The target is a four helix bundle protein from Arcticibacter tournemirensis, possibly a single domain of it: MKAVSPTIEKNVVASKSVLFALKIMRLYEQLCSKGTDRLLATHLLQSGTSIGTLVREAELTESKPEFLDLINMALKDAQTAARCLLLLKEGDYIHSLEYDKLNADCDEITTLLTEIIDQLQ

The starting design was an 88-residue minibinder: DDSDEEREEERLYENIRYQFIILVQRFNSSRKSGGSDSDDVIVEIVRLIKRILRMVAPDPDFTKDIIRELFDTTGDDDAVVAWDILIQ

Co-folded model of the target and the binder:
């Protein structure tokens, strides 16, 4: 009998990344209405929505090296999203409470992606 | 550099397209389980994604092509609500 299924962790990170992308899209709209730095907001949108796309592509592959490549790319995008959120908070474009919630979501996704990578090396 | 910007825009549209399909399928599954308020949530999500696509799209005709592709790939039952909102 195999250990705790990687399928359960993949389903969890896939679901969380979709909800994260929705929250990032809502934030992007608010940032654009306030005249925020468009480049920073767009980098956040791109990285924040890319995590779920890469996780979904990883779920469709049967190749272990390709799966790990896609999950590592998703991890890099989660880290980029976290940096964008921090820069937005430091520039006072988002309230600390909003930052804390989004950063916690991003940290959870990063942890799950790292656990998936560690299990399969 | 113009080709690099076009590829980044295309990748962004693909990411948003994937999130749209997944969100519609997830909420349509909840709707079939008897959630009466699921239609309102789907409408709000589709309207948000439409606004995001308009904000990032360089060309209204390109956005319409993406919307038609989303309709074709989401299935008849899932597509009815999304199509009516997206073509407006």
């Amino acid at each position: 009998m195999k250990a705790v299924s990687p399928t359960i962790e993949k389903n969890v990170v896939a679901s969380k990344s979709v909800l994260f992308a929705l929250k990032i899209m809502r934030l992007y709209e608010q940032l654009c209405s306030k005249g925020t730095d468009r480049l920073l907001a767009t980098h956040l949108l791109q990285s924040g929505t890319s995590i779920g796309t890469l996780v979904r592509e990883a779920e469709l592959t049967e190749s272990k090296p390709e799966f790990l490549d896609l999950i590592n790319m998703a991890l890099k995008d989660a880290q980029t999203a976290a940096r964008c959120l921090l820069l937005l908070k430091e520039g006072d474009y988002i309230h600390s409470l909003e930052y804390d919630k989004l950063n916690a979501d991003c940290d959870e996704i990063t942890t799950l992606l790292t656990e998936i990578i560690d299990q399969l090396q | 550099d113009d080709s690099d910007e076009e590829r980044e825009e295309e990748r962004l549209y693909e990411n948003i397209r994937y999130q749209f399909i997944i969100l519609v399928q997830r909420f349509n599954s909840s709707r079939k389980s008897g959630g009466s308020d699921s239609d309102d949530v789907i409408v709000e999500i589709v309207r948000l994604i439409k606004r995001i696509l308009r904000m990032v799209a360089p060309d209204p005709d390109f956005t319409k092509d993406i919307i038609r592709e989303l309709f074709d790939t989401t299935g008849d039952d899932d597509a009815v609500v999304a199509w009516d909102i997206l073509i407006q």

The site was a helical surface of the target, with a hydrophobic patch (Val18, Ala21, Leu22, Met25, Tyr28, Leu45) bordered by Arg26 and Glu29 and by Gln46, Thr49, Ser50, Gly52, Thr53 and Arg56. The binder met it with helices 1 and 2. All structures and binding outcomes here were predicted computationally, and none was measured. Mutated residues are always the binder's.

The first variant changed Ile22 to Gln and Leu23 to Phe. Both had touched the target's Val18, with Ile22 also reaching its Arg56 and Leu23 its Leu22. The predicted result was a loss of binding. The variant could not be placed reliably, perhaps because an amide or a rigid ring suited this aliphatic surface poorly.

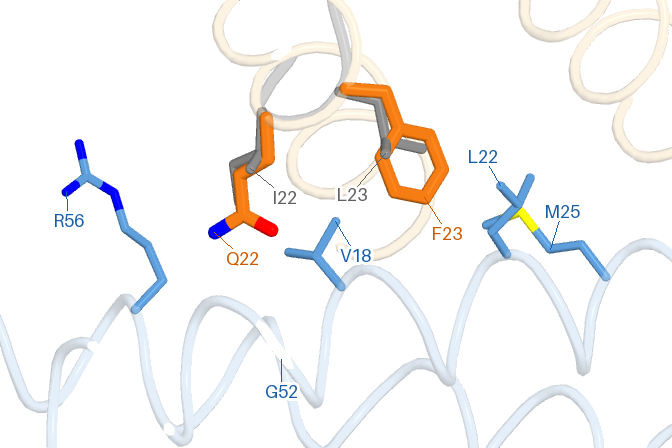
Leu23 to Phe and Ile22 to Gln near the target's Val18, Leu22 and Arg56, with old side chains gray, new ones orange and target residues blue. Throughout, dashed lines are the polar contacts of just the one model drawn; the text follows the consensus of the predictions, so the two can differ.

Next came Ile22 to Trp and Leu48 to Met, the latter on helix 2 against the target's Met25 and Arg26. With these, the modelled association seemed to hold. Met48 kept leucine's partners, while Trp22 kept the target's Val18 but lost its Arg56. Both positions apparently accepted other hydrophobic shapes.

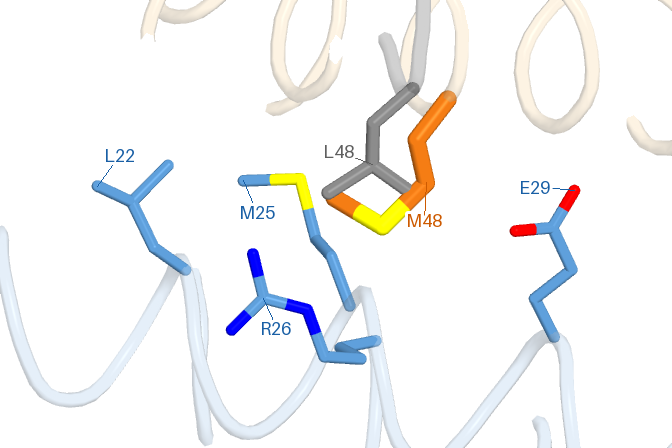
Leu48 to Met beside the target's Leu22, Met25 and Arg26.

Ile22 to Gly was paired with Ile52 to Asn, where isoleucine had lain against the target's Met25, Tyr28 and Glu29. In silico, this looked like a downgrade. No dependable complex emerged, plausibly because two hydrophobic contacts were removed and glycine also weakens helices.

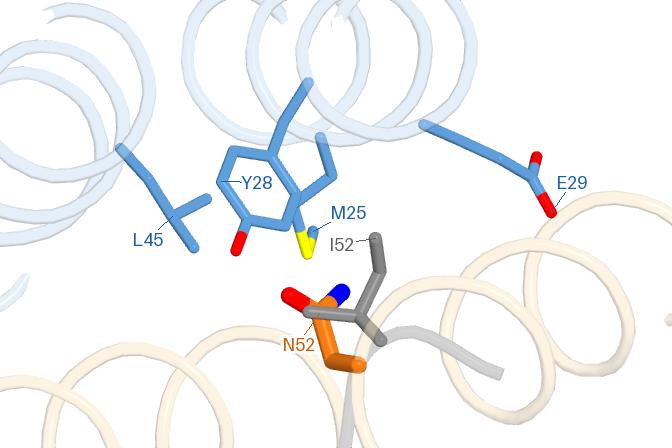
Ile52 to Asn, overlaid on the earlier pose, near the target's Met25, Tyr28 and Glu29.

Another variant combined Asn15 to Ile, Arg51 to Glu and Ile52 to Phe. Asn15 had touched the target's Thr49 and Ser50 and hydrogen-bonded to its Thr53, while Arg51 formed a salt bridge with its Glu29. Binding was predicted to weaken, and the placement became uncertain. Repulsion between Glu51 and the target's Glu29 was one possible cause, though no mutation was isolated.

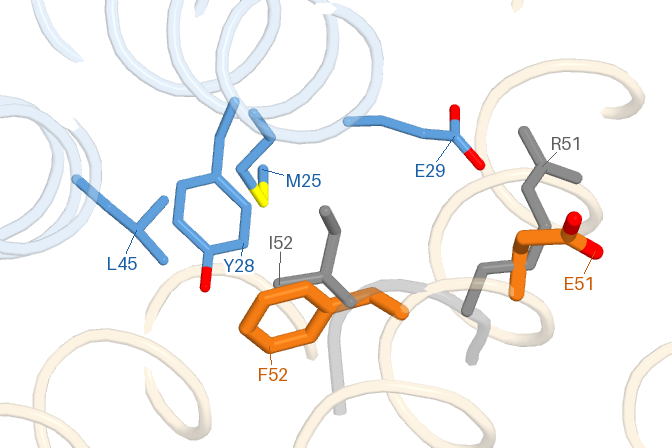
Ile52 to Phe and Arg51 to Glu, overlaid on the earlier pose, near the target's Met25, Tyr28 and Glu29.

Asn15 to Leu, Leu23 to Ile and Ile52 to Met revisited positions facing the target's Thr53, Leu22 and Met25, respectively. The computed association seemed unchanged. Ile23 and Met52 kept the existing partners, and Leu15 gave up the hydrogen bond to rest against the target's Leu45, Gln46 and Thr49. Gains and losses may have cancelled, and the starting design remained the best so far.

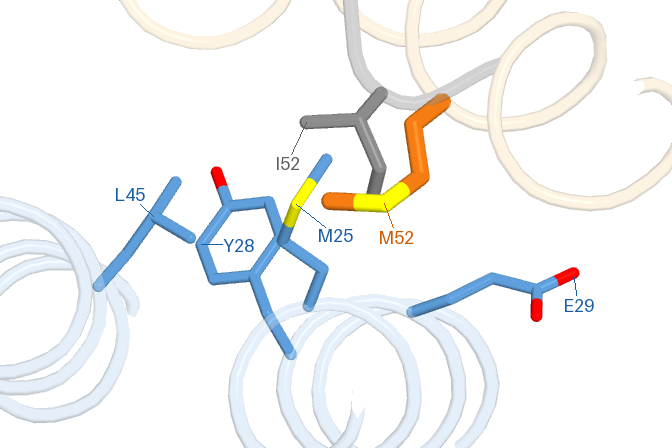
Ile52 to Met among the target's Met25, Tyr28 and Glu29.

The next mutations were Gln19 to Val, Arg51 to Met and Met55 to Ile. Gln19 had touched the target's Ala21 and hydrogen-bonded to its Thr49 backbone, Arg51 paired with its Glu29, and Met55 met its Tyr28, Glu29 and Cys32. In silico, this looked like a large upgrade, and it became the best design so far. The binder repositioned, bringing Val19 against the target's Leu22 and Met25, Met51 against its Met25 and Arg26, and Ile55 against its Met25 and Tyr28. The binder's Arg54 took over the salt bridge. Enclosing the target's Met25 in nonpolar side chains probably helped, but the credit belonged to the set.

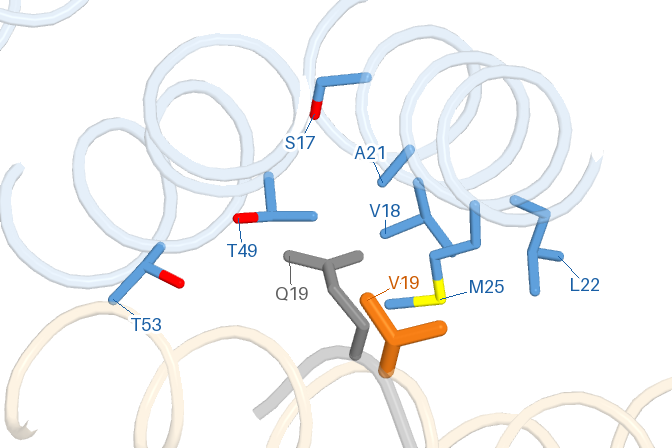
Gln19 to Val near the target's Ala21, Leu22, Met25 and Thr49.

On this new background, Leu12 to Lys accompanied Tyr18 to Phe. Leu12 had rested on the target's Leu45 and Gln46, and Tyr18 on its Val18, Gly52, Thr53 and Arg56. The predicted result was a large loss of binding, with no trustworthy arrangement. A charge beside the target's Leu45 may have been costly, though the missing tyrosine hydroxyl could also have mattered.

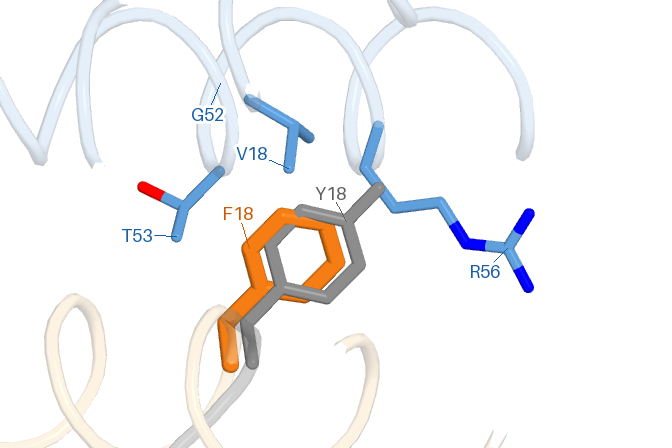
Tyr18 to Phe near the target's Val18, Gly52, Thr53 and Arg56.

Val19 to Glu and Glu44 to Arg replaced a contact with the target's Leu22 and Met25 and a salt bridge to its Arg26. The modelled association seemed to deteriorate sharply, leaving the binder without a clear position. Both mutations were plausible causes, one putting charge on the hydrophobic patch and the other setting arginine against arginine.

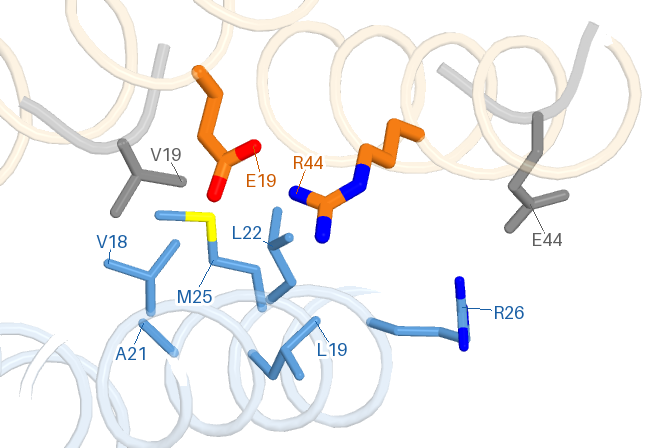
Val19 to Glu and Glu44 to Arg, overlaid on the earlier pose, near the target's Leu22, Met25 and Arg26.

Asn15 to Pro, Glu44 to Lys and Leu48 to Arg followed. Asn15 now hydrogen-bonded to the target's Thr49, Ser50 and Thr53, Glu44 paired with its Arg26, and Leu48 touched its Leu22. Computationally, this looked like a severe downgrade, and no reliable complex formed. Proline probably disturbed helix 1, and the new positive charges may have repelled the target's Arg26.

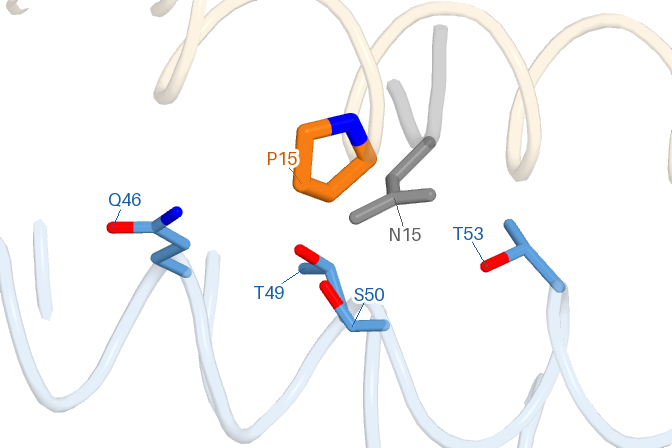
Asn15 to Pro beside the target's Thr49, Ser50 and Thr53.

Leu48 to Gln, against the target's Leu22, came with Lys64 to Gly and Arg68 to Ser, both on helix 3 without lasting target contacts. No change in binding was predicted. Gln48 still touched the target's Leu22, suggesting that this position tolerated a neutral polar group. The mutations were not kept.

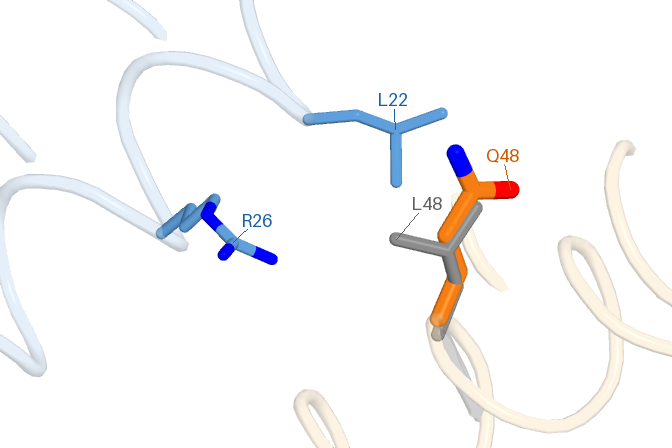
Leu48 to Gln near the target's Leu22 and Arg26.

Leu12 to Ala and Tyr18 to Ser shortened the side chains facing the target's Leu45 and its surface around Gly52. The predicted association seemed to deteriorate. Ala12 kept its partners, but Ser18 reached only the target's Thr53. The binder moved, and Asn15 lost its hydrogen bonds to the target's Ser50 and Thr53. The larger side chains may have held helix 1 in register.

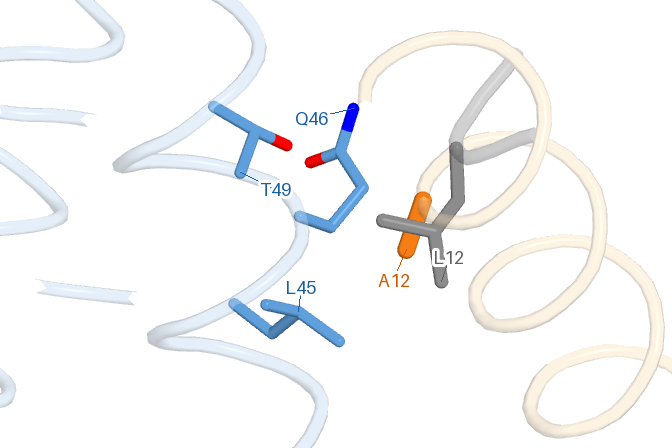
Leu12 to Ala beside the target's Leu45 and Gln46.

Glu8 to His, Tyr18 to Glu and Val19 to Phe altered a glancing contact with the target's Gln46, the ring over its Gly52, and the contact with its Leu22 and Met25. In silico, this looked like a major downgrade, with no credible placement. Losing the tyrosine's broad surface or crowding position 19 could each explain it.

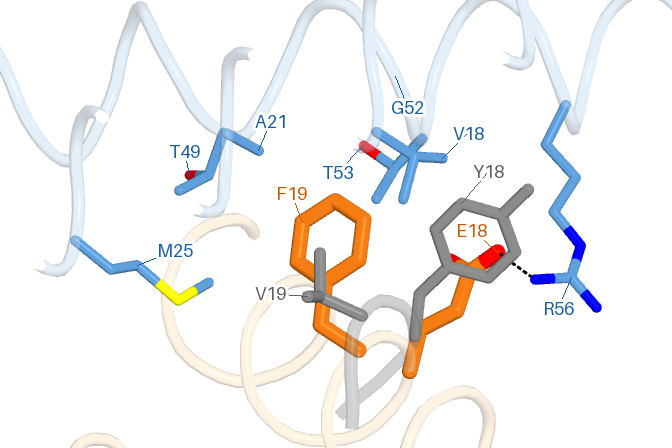
Val19 to Phe and Tyr18 to Glu near the target's Val18, Met25, Gly52 and Arg56.

Leu12 to Ala, Val19 to Leu and Ile22 to Ala changed residues touching, respectively, the target's Leu45 and Gln46, Leu22 and Met25, and Val18. The predicted result was much weaker binding. The binder settled differently, with Leu19 at the target's Gly52 and Ala22 at its Arg56, while Ile55 left its Tyr28. Hydrophobicity alone seemed insufficient, and side-chain size probably mattered too.

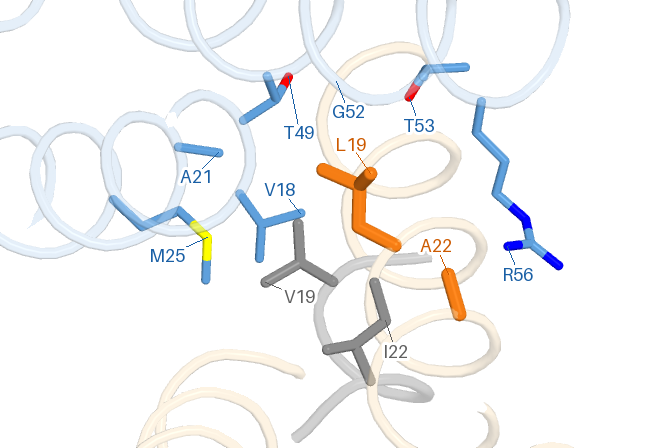
Val19 to Leu and Ile22 to Ala near the target's Val18, Met25, Gly52 and Arg56.

Val19 to Thr, facing the target's Leu22 and Met25, came with Val56 to Ala and Ile85 to Leu, neither then in sustained contact. The computed association seemed to deteriorate greatly. Thr19 kept the target's Met25 but lost its Leu22. Threonine resembles valine in shape, so its hydroxyl may have been unwelcome, though the other mutations could have affected the binder's fold.

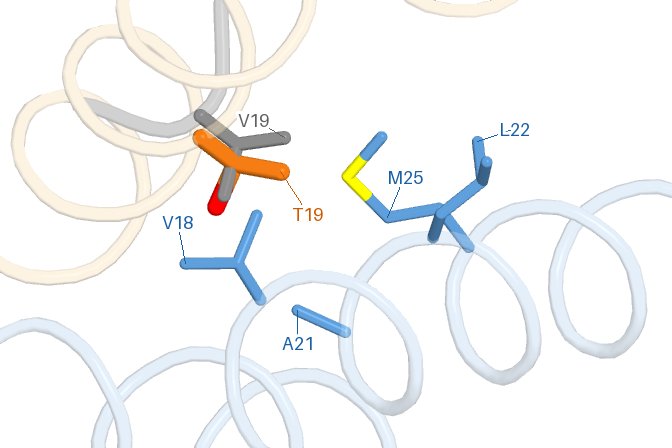
Val19 to Thr near the target's Leu22 and Met25.

Leu48 to Asn, against the target's Leu22, was paired with Ala82 to Leu, off the interface on helix 4. In silico, this looked like an upgrade, and it became the best design so far. Asn48 kept that contact and added a hydrogen bond to the target's Arg26, which Gln48 had not made. The shorter amide may have been better placed, although Leu82 could have contributed through the fold.

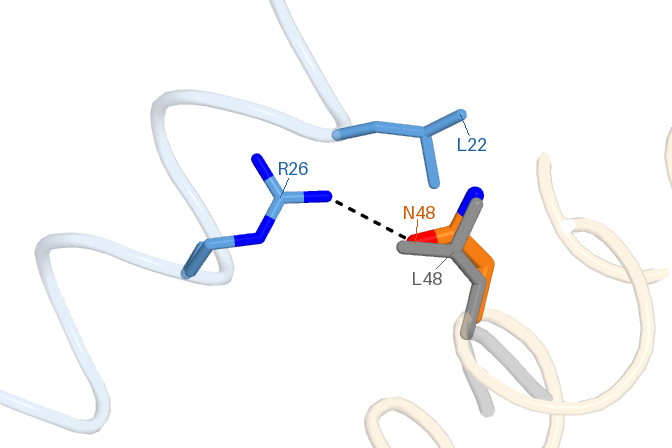
Leu48 to Asn beside the target's Leu22 and Arg26.

Glu14 to Lys and Asp40 to Glu changed residues with no regular target partners. Binding was predicted to stay about the same, and neither was kept. Lys14 touched the target's Thr53 and formed a salt bridge with its Glu57, perhaps too exposed to solvent to add much.

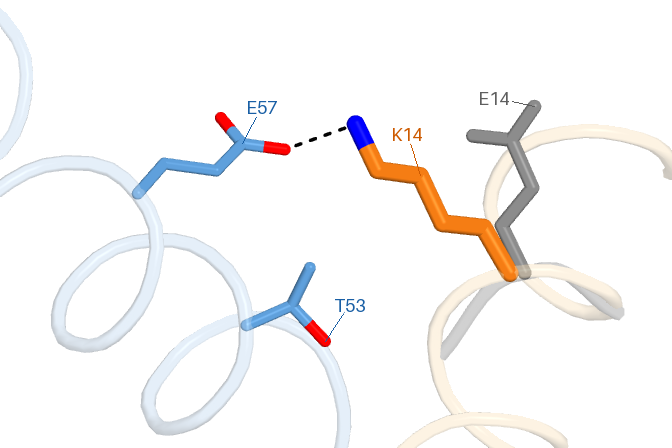
Glu14 to Lys near the target's Thr53 and Glu57.

Ile16 to Phe, Asn48 to Gln and Arg54 to His affected, respectively, a contact with the target's Met25, the hydrogen bond to its Arg26 and the salt bridge to its Glu29. The modelled association seemed to fall sharply. Phe16 additionally reached the target's Leu45, but Gln48 lost the hydrogen bond and His54 offered only a hydrogen bond in place of the salt bridge. Glutamine had been tolerated earlier, so it was unlikely to explain the whole loss.

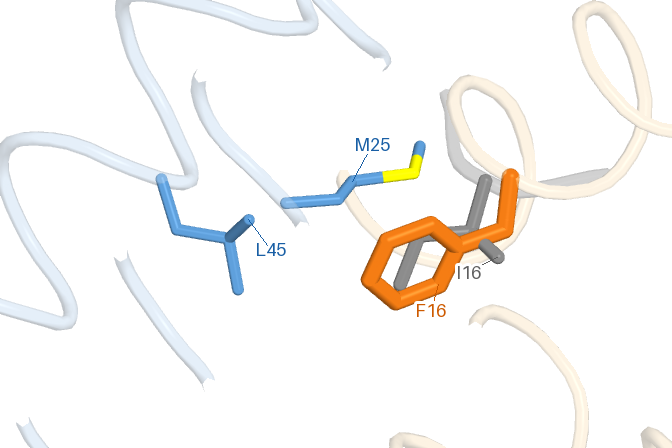
Ile16 to Phe near the target's Met25 and Leu45.

Glu14 to Lys was tried again with Val24 to Ile, both at positions without persistent contacts. In silico, this looked like a wash. Lys14 again met the target's Thr53 and Glu57, and Ile24 stayed off the interface, so the extra salt bridge again seemed to offer little.

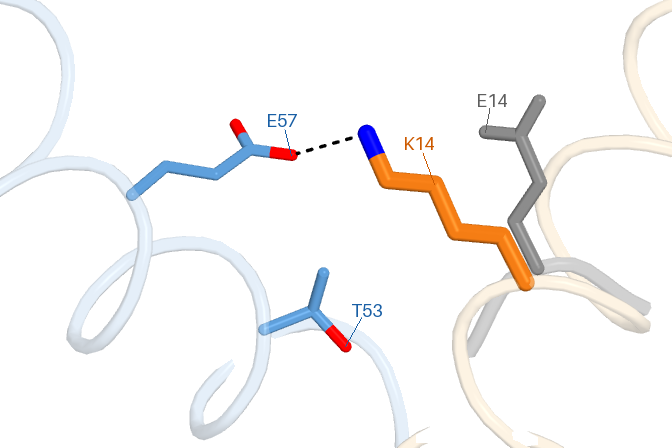
Glu14 to Lys beside the target's Thr53 and Glu57.

The best design overall carried Gln19 to Val, Leu48 to Asn, Arg51 to Met, Met55 to Ile and Ala82 to Leu. It had a confidently modelled interface and far better predicted binding than the start: DDSDEEREEERLYENIRYVFIILVQRFNSSRKSGGSDSDDVIVEIVRNIKMILRIVAPDPDFTKDIIRELFDTTGDDDAVVLWDILIQ

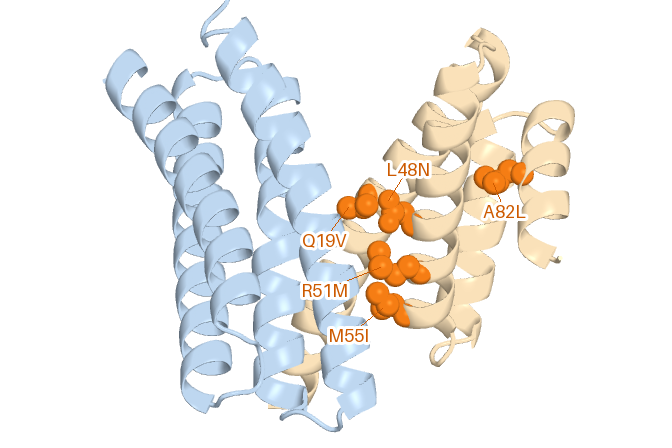
The final complex, with the target pale blue, the binder pale orange and side chains differing from the start as orange spheres.

The predictions favored a nonpolar cluster around the target's Met25, Leu22 and Tyr28, supplied by the binder's Ile16, Val19, Leu23, Met51, Ile52 and Ile55. Position 19 appeared to need a small hydrophobic side chain, since variants with Glu, Phe, Leu or Thr there all fared far worse than the valine design, though always alongside other mutations. Helix 1 also did best with Leu12 against the target's Leu45, Tyr18 across its Gly52, and Asn15 hydrogen-bonding to its Thr49, Ser50 and Thr53.

At the rim, the predictions favored the binder's Glu44 and Asn48 for the target's Arg26, and the binder's Arg54 for its Glu29. They argued against like charges facing those residues, charge on the hydrophobic patch, proline or glycine in helix 1, and shrinking its anchoring side chains. An added salt bridge to the target's Glu57 brought no predicted gain.